Scientist: The target is a YtoQ family protein from Oceanospirillaceae: MRYTVYLSGEIHTDWRDKIKKAINQNGLPIDVLTPNTDHDSSDGCATEILGPEEKNFWTDHKSAKMNTMRHMTAIKRADIVIVRFGDKYRQWNAAFDAGFAIANGKSLIVEHAPELTHPLKEIDACAHAVAENTEQVIETLKYLCLDY

The starting design is a 93-residue minibinder: SKMLKMLIIKLNELEEMLFKMEAIVDSSTRKELEELMEEHDEYWMEVEELAEKPDEEYTEEDKKKMVEIDEGLNKIAEKLLKLFLKQVEKKKQ

Predicted structure:
């Protein structure tokens, strides 16, 4: 069985690379989707493709809408969405991606430090698994890929 | 201008949340969503006006306005998340 997994959430650490590496090293039948984490190409994509705007305000808006298409499409294509919350518990996009995944019938794995359990209780309640670190996410994926 | 950049980022992030909410909202919740969209549009216009000024021309009143916009955007986000989780809970049942 082959899963498509979308890696959503915080972008300040190498947690996505760690998961991709583990998938490859263990031969897991997983296709990985990620957002564009390169700030320059993500912020400038609309100018490069759709043309310049006179005001930076509208350039930023055009790029954000293009990235929204990518994010919504990735969640709808995924079988499993993994959302990692960083040290800030009010990460609006991460919380909304988790909820959007559940609303679209996806399996949800949430990763956050134990200190964030209280502020994330409603998100944790919707999740199929809650991991305290990326190693637990990897072990969960390995279990999910066991033969029936 | 650092604050202005942060406000623009918040406006765009909030718009993405509104698109995701609109994709799952039912008719009973649509009016509340539309009210939040209108508040968000009003803040767009206020930030656009601030973006037309060079940084050197920002008064203390302008800086106070930026703080008020930031607080307002946070309130929209909190209301939207609460509404969104309520909608998600309905779909689980």
């Amino acid at each position: 069985m082959r899963y498509t997994v979308y890696l959503s959430g915080e972008i300040h650490t190498d947690w996505r690379d760690k998961i991709k590496k583990a998938i490859n090293q263990n031969g897991l039948p997983i296709d990985v989707l990620t957002p564009n984490t390169d700030h320059d190409s993500s912020d400038g994509c609309a100018t490069e493709i759709l043309g310049p705007e006179e005001k930076n305000f509208w350039t930023d808006h055009k790029s954000a809408k293009m990235n929204t298409m990518r994010h919504m499409t990735a969640i709808k294509r995924a079988d499993i969405v993994i959302v990692r919350f960083g040290d800030k518990y009010r990460q609006w996009n991460a919380a909304f991606d988790a909820g959007f995944a559940i609303a679209n019938g996806k399996s949800l794995i949430v990763e956050h430090a134990p200190e964030l359990t209280h502020p994330l209780k409603e998100i944790d309640a919707c999740a199929h698994a809650v991991a305290e670190n990326t190693e637990q996410v990897i072990e969960t994926l390995k279990y999910l890929c066991l033969d029936y | 201008s650092k604050m202005l950049k942060m406000l623009i980022i918040k406006l765009n992030e909030l718009e993405e949340m509104l698109f995701k909410m609109e994709a799952i909202v039912d008719s009973s919740t649509r009016k509340e969503l539309e009210e939040l969209m209108e508040e968000h549009d009003e803040y767009w216009m206020e930030v656009e006006e601030l973006a037309e000024k060079p940084d050197e021309e920002y008064t203390e009143e302008d800086k106070k306005k930026m703080v008020e916009i930031d607080e307002g955007l946070n309130k929209i986000a909190e209301k939207l998340l609460k509404l969104f989780l309520k909608q998600v809970e309905k779909k689980k049942q």

How does it sit?

Colleague: Binder helix 1 runs across target His61, Thr68, Phe96 and Phe100. Helix 2 covers target Phe57 and Trp58, while helix 3 lies along the target helix spanning Trp92 to Ala103. All structures and binding outcomes here are computed predictions, not measurements. Each variant alters the binder and is compared with the baseline, the best design so far.

Scientist: Take serine in place of Glu15, which hydrogen-bonds to target His61, and phenylalanine in place of Lys20, which salt-bridges target Asp97. Worth synthesizing for tighter binding?

Colleague: No, predicted binding is worse. Ser15 bonds to target Asp60 instead. Phe20 keeps lysine's packing against target Met72, Phe96 and Phe100 but loses the salt bridge, a plausible cost.

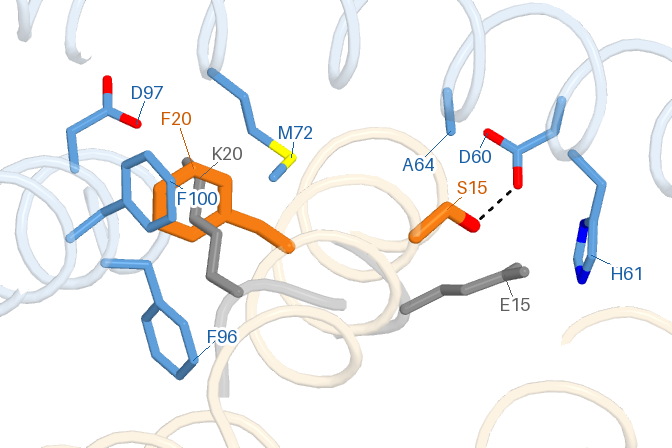
Phenylalanine in place of Lys20 and serine in place of Glu15 near target Asp97 and His61, with old side chains gray, new ones orange and target residues blue. In every panel, a dashed line is a polar contact in that particular model; the description keeps to bonds found in a majority of the models.

Scientist: Try glycine in place of Asn12 and glutamine in place of Glu16. Asn12 hydrogen-bonds to target His61, Glu16 to target Thr68 and His71. Stronger, weaker or unchanged?

Colleague: Weaker, by prediction. Of those bonds, only the one to His71 survives, and glycine may also destabilize the helix.

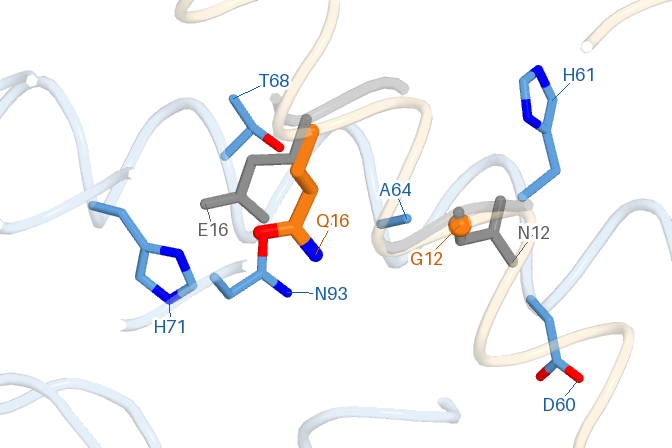
Glutamine in place of Glu16 and glycine in place of Asn12, near target His61, Thr68 and His71.

Scientist: Does affinity rise with alanine in place of that same Glu16, plus glutamine in place of Phe84, which contacts target Phe96, Gly99 and Phe100?

Colleague: No, predicted affinity falls sharply, and no reliable binding arrangement emerges. A polar amide may suit that hydrophobic patch poorly.

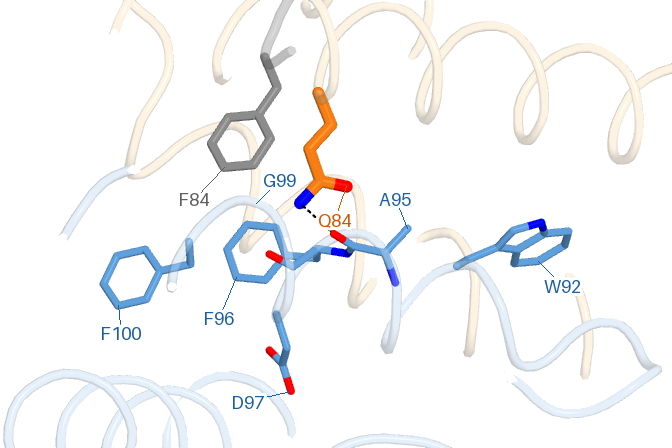
Glutamine in place of Phe84, with target Phe96, Gly99 and Phe100.

Scientist: Would you make aspartate in place of Glu16, with leucine in place of Met17, which rests against target Trp92 and Phe96?

Colleague: No, expect weaker binding. Leu17 keeps those contacts and adds target Asn93, while Asp16 reaches target Thr68 but not His71. Either shorter reach or leucine's branching could be responsible.

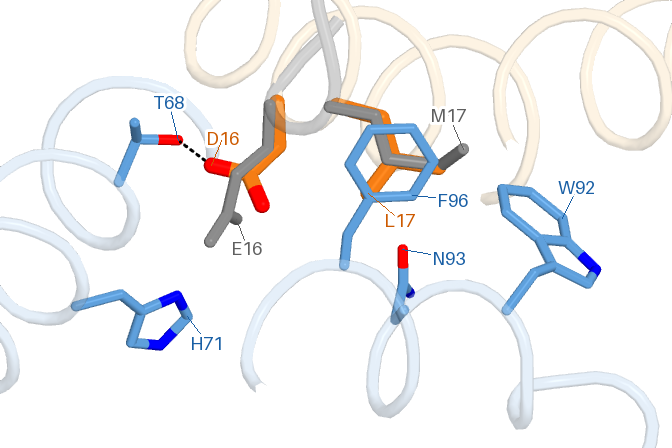
Aspartate in place of Glu16 and leucine in place of Met17, near target Thr68, Trp92 and Phe96.

Scientist: Classify arginine in place of Glu13, which hydrogen-bonds to target Asn93, with tryptophan in place of Ala23, which grazes target Met72 and Phe100.

Colleague: A much weaker predicted binder, with no dependable placement. Tryptophan's bulk or the charge reversal might interfere, but there are no contacts to judge from.

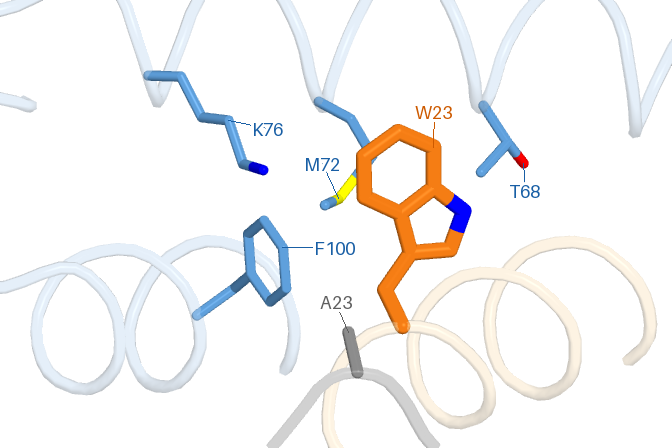
Tryptophan in place of Ala23, with target Met72, Lys76 and Phe100.

Scientist: Is there an affinity gain from alanine in place of Glu48, which hydrogen-bonds to target Trp58, and methionine in place of Phe84, on the target's Phe96 patch?

Colleague: Yes, a large predicted gain, and this becomes the baseline. Ala48 retains contact with target Phe57 but leaves Trp58; Met84 keeps phenylalanine's partners. Flexible methionine may fit better, or removing a charge beside aromatic rings may help. Their contributions cannot be separated.

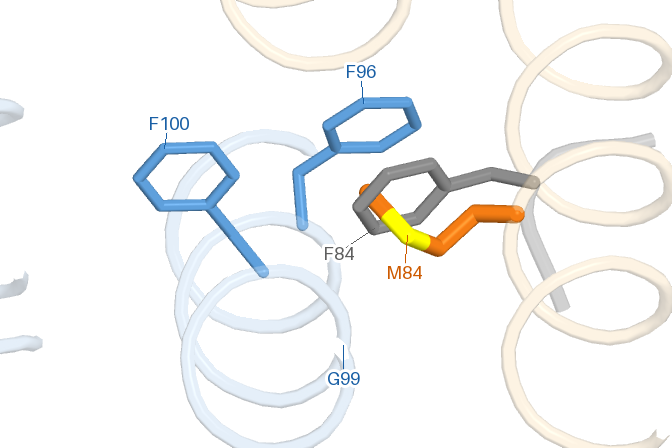
Methionine in place of Phe84, with target Phe96, Gly99 and Phe100.

Scientist: Consider lysine in place of Glu15 and leucine in place of Lys20, the partners of target His61 and Asp97. Worth making?

Colleague: No, modelled binding weakens. Both still contact the target, but the hydrogen bond and salt bridge disappear, and binder Ile8 leaves target Phe57. New contacts elsewhere apparently cannot compensate.

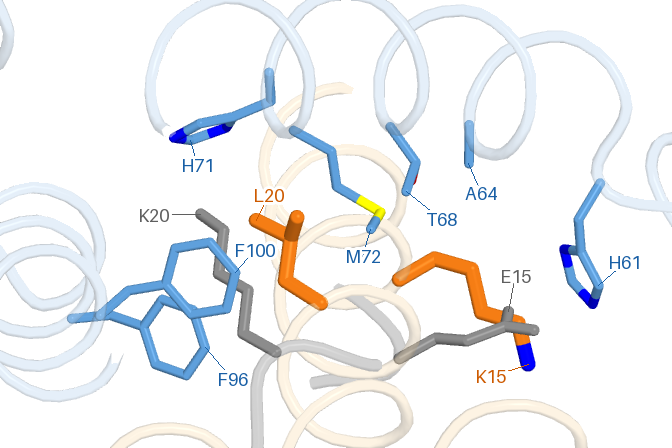
Leucine in place of Lys20 and lysine in place of Glu15, near target Phe96 and His61.

Scientist: Where would you sort glutamine in place of Glu16 with isoleucine in place of Lys20, changing the partners of target Thr68, His71 and Asp97?

Colleague: Under much weaker predicted binding. Gln16 touches Thr68 without hydrogen bonding, and Ile20 keeps only hydrophobic contacts. Losing neighboring polar interactions together probably compounds the cost.

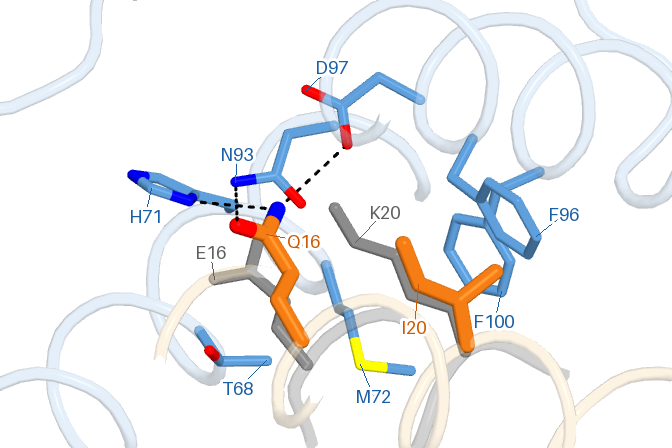
Isoleucine in place of Lys20 and glutamine in place of Glu16, near target Asp97, Thr68 and His71.

Scientist: Does serine in place of Glu16 improve affinity alongside alanine in place of Val88, which touches target Gly99, Ile102 and Cys126?

Colleague: No, predicted affinity is about the same, so the baseline stays. Ser16 keeps the bond to target Thr68 but not His71, and Ala88 loses Cys126. Binder Lys92 gains a backbone hydrogen bond to target Ala125, perhaps offsetting those losses.

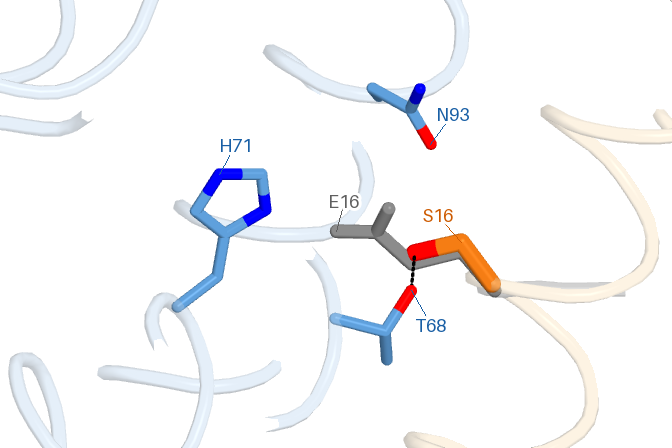
Serine in place of Glu16, with target Thr68 and His71.

Scientist: Should I synthesize glutamate in place of the salt-bridging Lys20, with alanine in place of Lys91, which bonds to target Ala103's backbone?

Colleague: No, it is predicted to bind worse. Glu20 puts negative charge beside target Asp97, likely causing repulsion, and Ala91 only brushes Ala103.

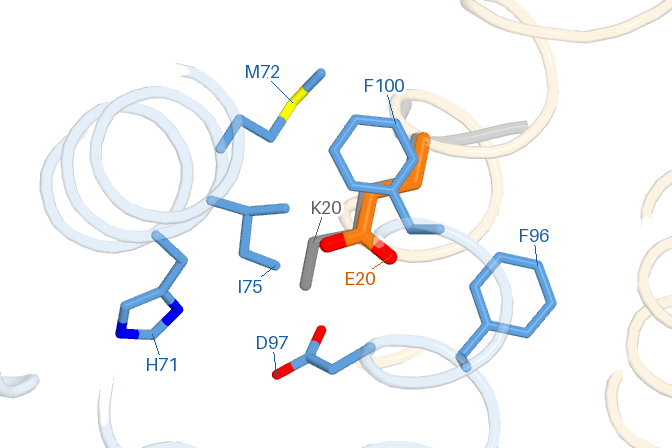
Glutamate in place of Lys20, with target Phe96, Asp97 and Phe100.

Scientist: Now tyrosine in place of Met6, which has no stable target contact, and isoleucine in place of Ala23, which skims target Met72 and Phe100. Which bin?

Colleague: Weaker, as modelled. Tyr6 finds no lasting partner. Ile23 packs against both target residues, but other helix 1 contacts disappear, suggesting a small shift in the helix.

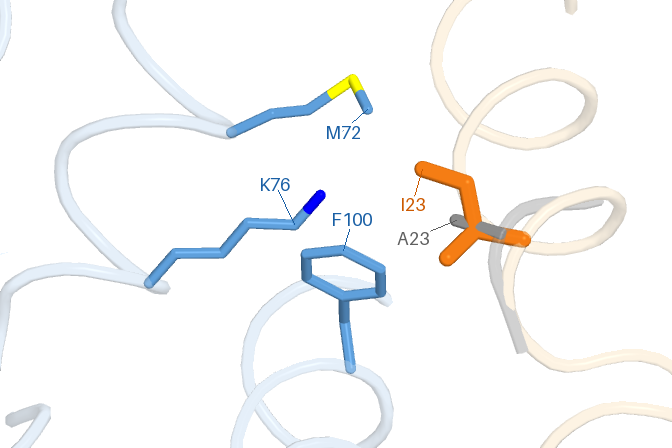
Isoleucine in place of Ala23, with target Met72 and Phe100.

Scientist: What about phenylalanine in place of Asn12, now touching target Ala64, and methionine in place of Trp44, which covers target Phe57, Trp58 and His61? An affinity gain?

Colleague: Yes, predicted affinity improves, and both join the baseline. Phe12 spans target Phe57, Asp60, His61 and Ala64. Met44 keeps Phe57 and Trp58, and binder Met45 and Ala48 now reach Trp58 too. Moving aromatic bulk between helices may fill this region better.

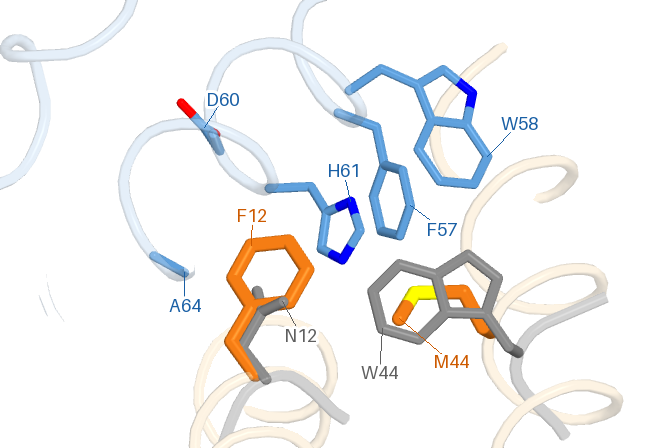
Phenylalanine in place of Asn12 and methionine in place of Trp44, near target Phe57, Trp58 and His61.

Scientist: Is methionine in place of Ile9 worth making with glutamine in place of Met17? Ile9 lacks a steady partner; Met17 touches target Trp92, Asn93 and Phe96.

Colleague: No, computed binding is worse. Met9 stays unengaged. Gln17 hydrogen-bonds to Asn93, but that may not repay burying a polar group against two aromatic rings.

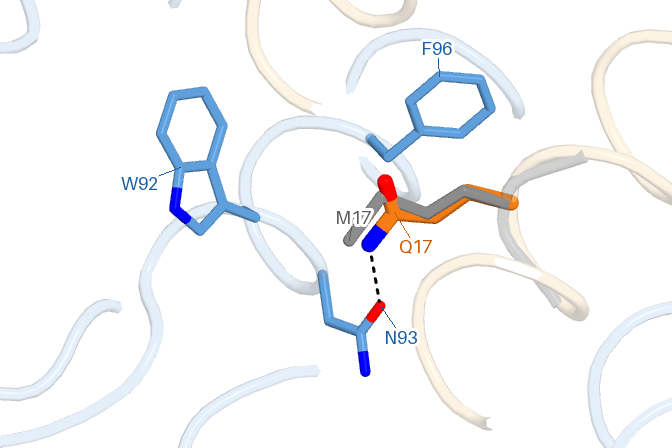
Glutamine in place of Met17, with target Trp92, Asn93 and Phe96.

Scientist: Sort alanine in place of Ile24, which contacts target Phe100 and Ala103, with aspartate in place of Leu85, which lies against target Glu122.

Colleague: Far weaker in the prediction, with no trustworthy pose. Lost hydrophobic packing and repulsion from Glu122 are both plausible.

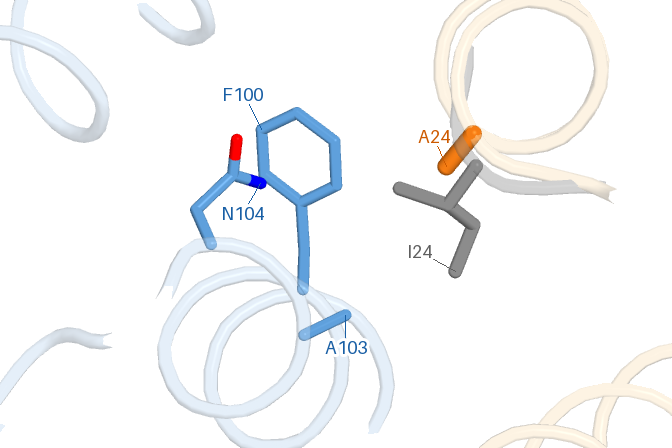
Alanine in place of Ile24, laid onto the earlier design's pose, near target Phe100 and Ala103.

Scientist: Does affinity benefit from methionine in place of Glu13, which touches target Asn93, and leucine in place of Lys92, which just reaches target Ala125?

Colleague: No, predicted affinity is essentially unchanged, and neither is kept. Met13 adds target Trp92, and Leu92 meets target Ile102 and Cys126. The contacts don't explain the lack of gain.

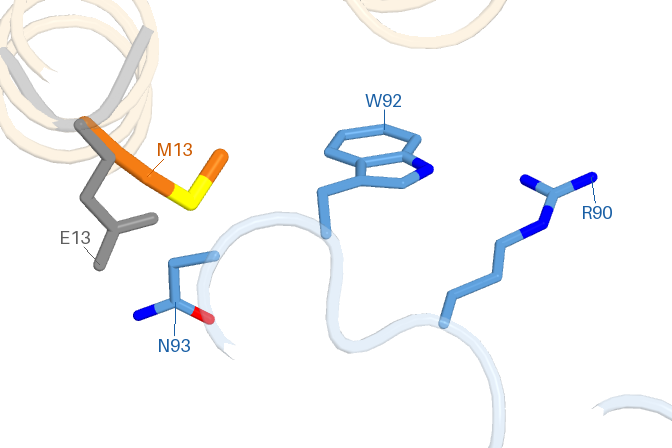
Methionine in place of Glu13, with target Trp92 and Asn93.

Scientist: Would you synthesize glutamine in place of Met45, beside target Trp58, with aspartate in place of Glu52, which salt-bridges target Lys55?

Colleague: Probably not; modelled binding is similar, so the baseline stands. Both interactions persist, which may explain the tolerance.

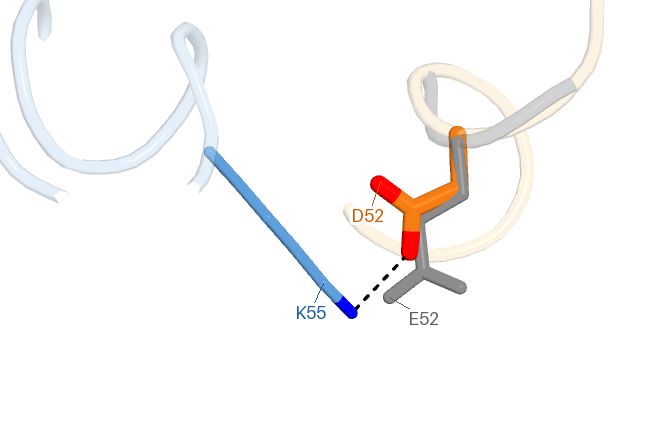
Aspartate in place of Glu52, with target Lys55.

Scientist: Take aspartate in place of Lys20 and alanine in place of Glu52, the partners of target Asp97 and Lys55. Stronger, weaker or unchanged?

Colleague: Much weaker, by prediction. Both salt bridges vanish. Asp20 hydrogen-bonds to target His71 but probably repels Asp97.

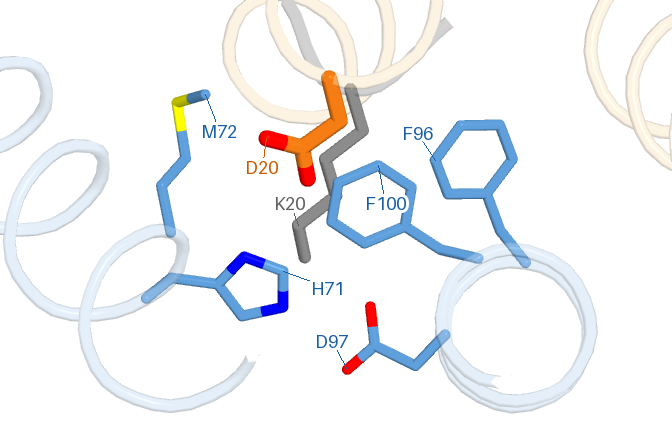
Aspartate in place of Lys20, with target His71 and Asp97.

Scientist: Is affinity higher with glutamate in place of Ala23, at the edge of target Met72 and Phe100, and aspartate in place of Glu52, opposite target Lys55?

Colleague: No, predicted affinity holds about level, and the baseline remains. Asp52 keeps its salt bridge. Glu23 packs against both neighbors and pairs with target Lys76, perhaps only repaying the cost of shedding water.

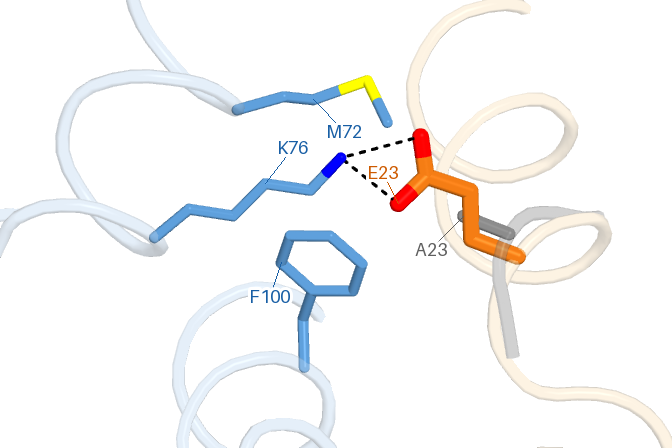
Glutamate in place of Ala23, with target Met72, Lys76 and Phe100.

Scientist: Which design is best overall?

Colleague: The one carrying Phe12, Met44, Ala48 and Met84, with a confidently modelled interface and far better predicted binding than the start: SKMLKMLIIKLFELEEMLFKMEAIVDSSTRKELEELMEEHDEYMMEVAELAEKPDEEYTEEDKKKMVEIDEGLNKIAEKLLKLMLKQVEKKKQ

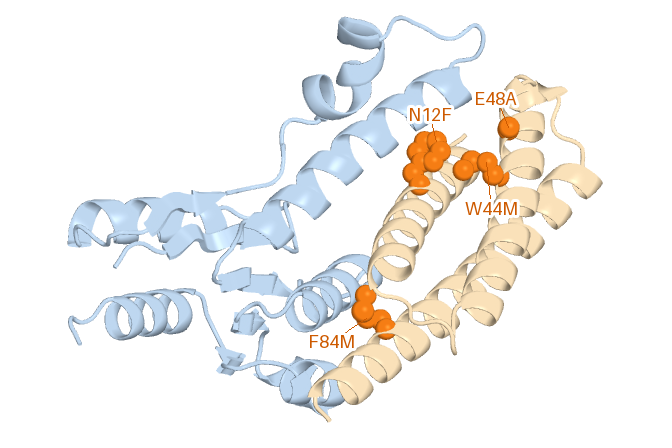
The whole final complex, with the target pale blue, the binder pale orange and side chains that differ from the start as orange spheres.

Scientist: What does this target want from a binder?

Colleague: The predictions favor well-fitted hydrophobic side chains on two aromatic patches. Around target Phe57 and Trp58, that means an aromatic ring at binder position 12, methionine at 44 and alanine at 48. Around target Trp92, Phe96 and Phe100, it means methionines at binder positions 17 and 84 and isoleucine at 24.

They also favor lysine at binder position 20, whose carbon chain packs while its charged tip pairs with target Asp97; every variant replacing it fares worse. Binder Glu15 and Glu16 supply hydrogen bonds, though serine is tolerated at 16 in one pairing, and either acidic residue serves at 52.

The predictions discourage acids at binder positions 20 and 85, glutamine at 17 or 84, and bulky hydrophobic residues at 23. Because the substitutions come in pairs, each single-position preference remains an inference.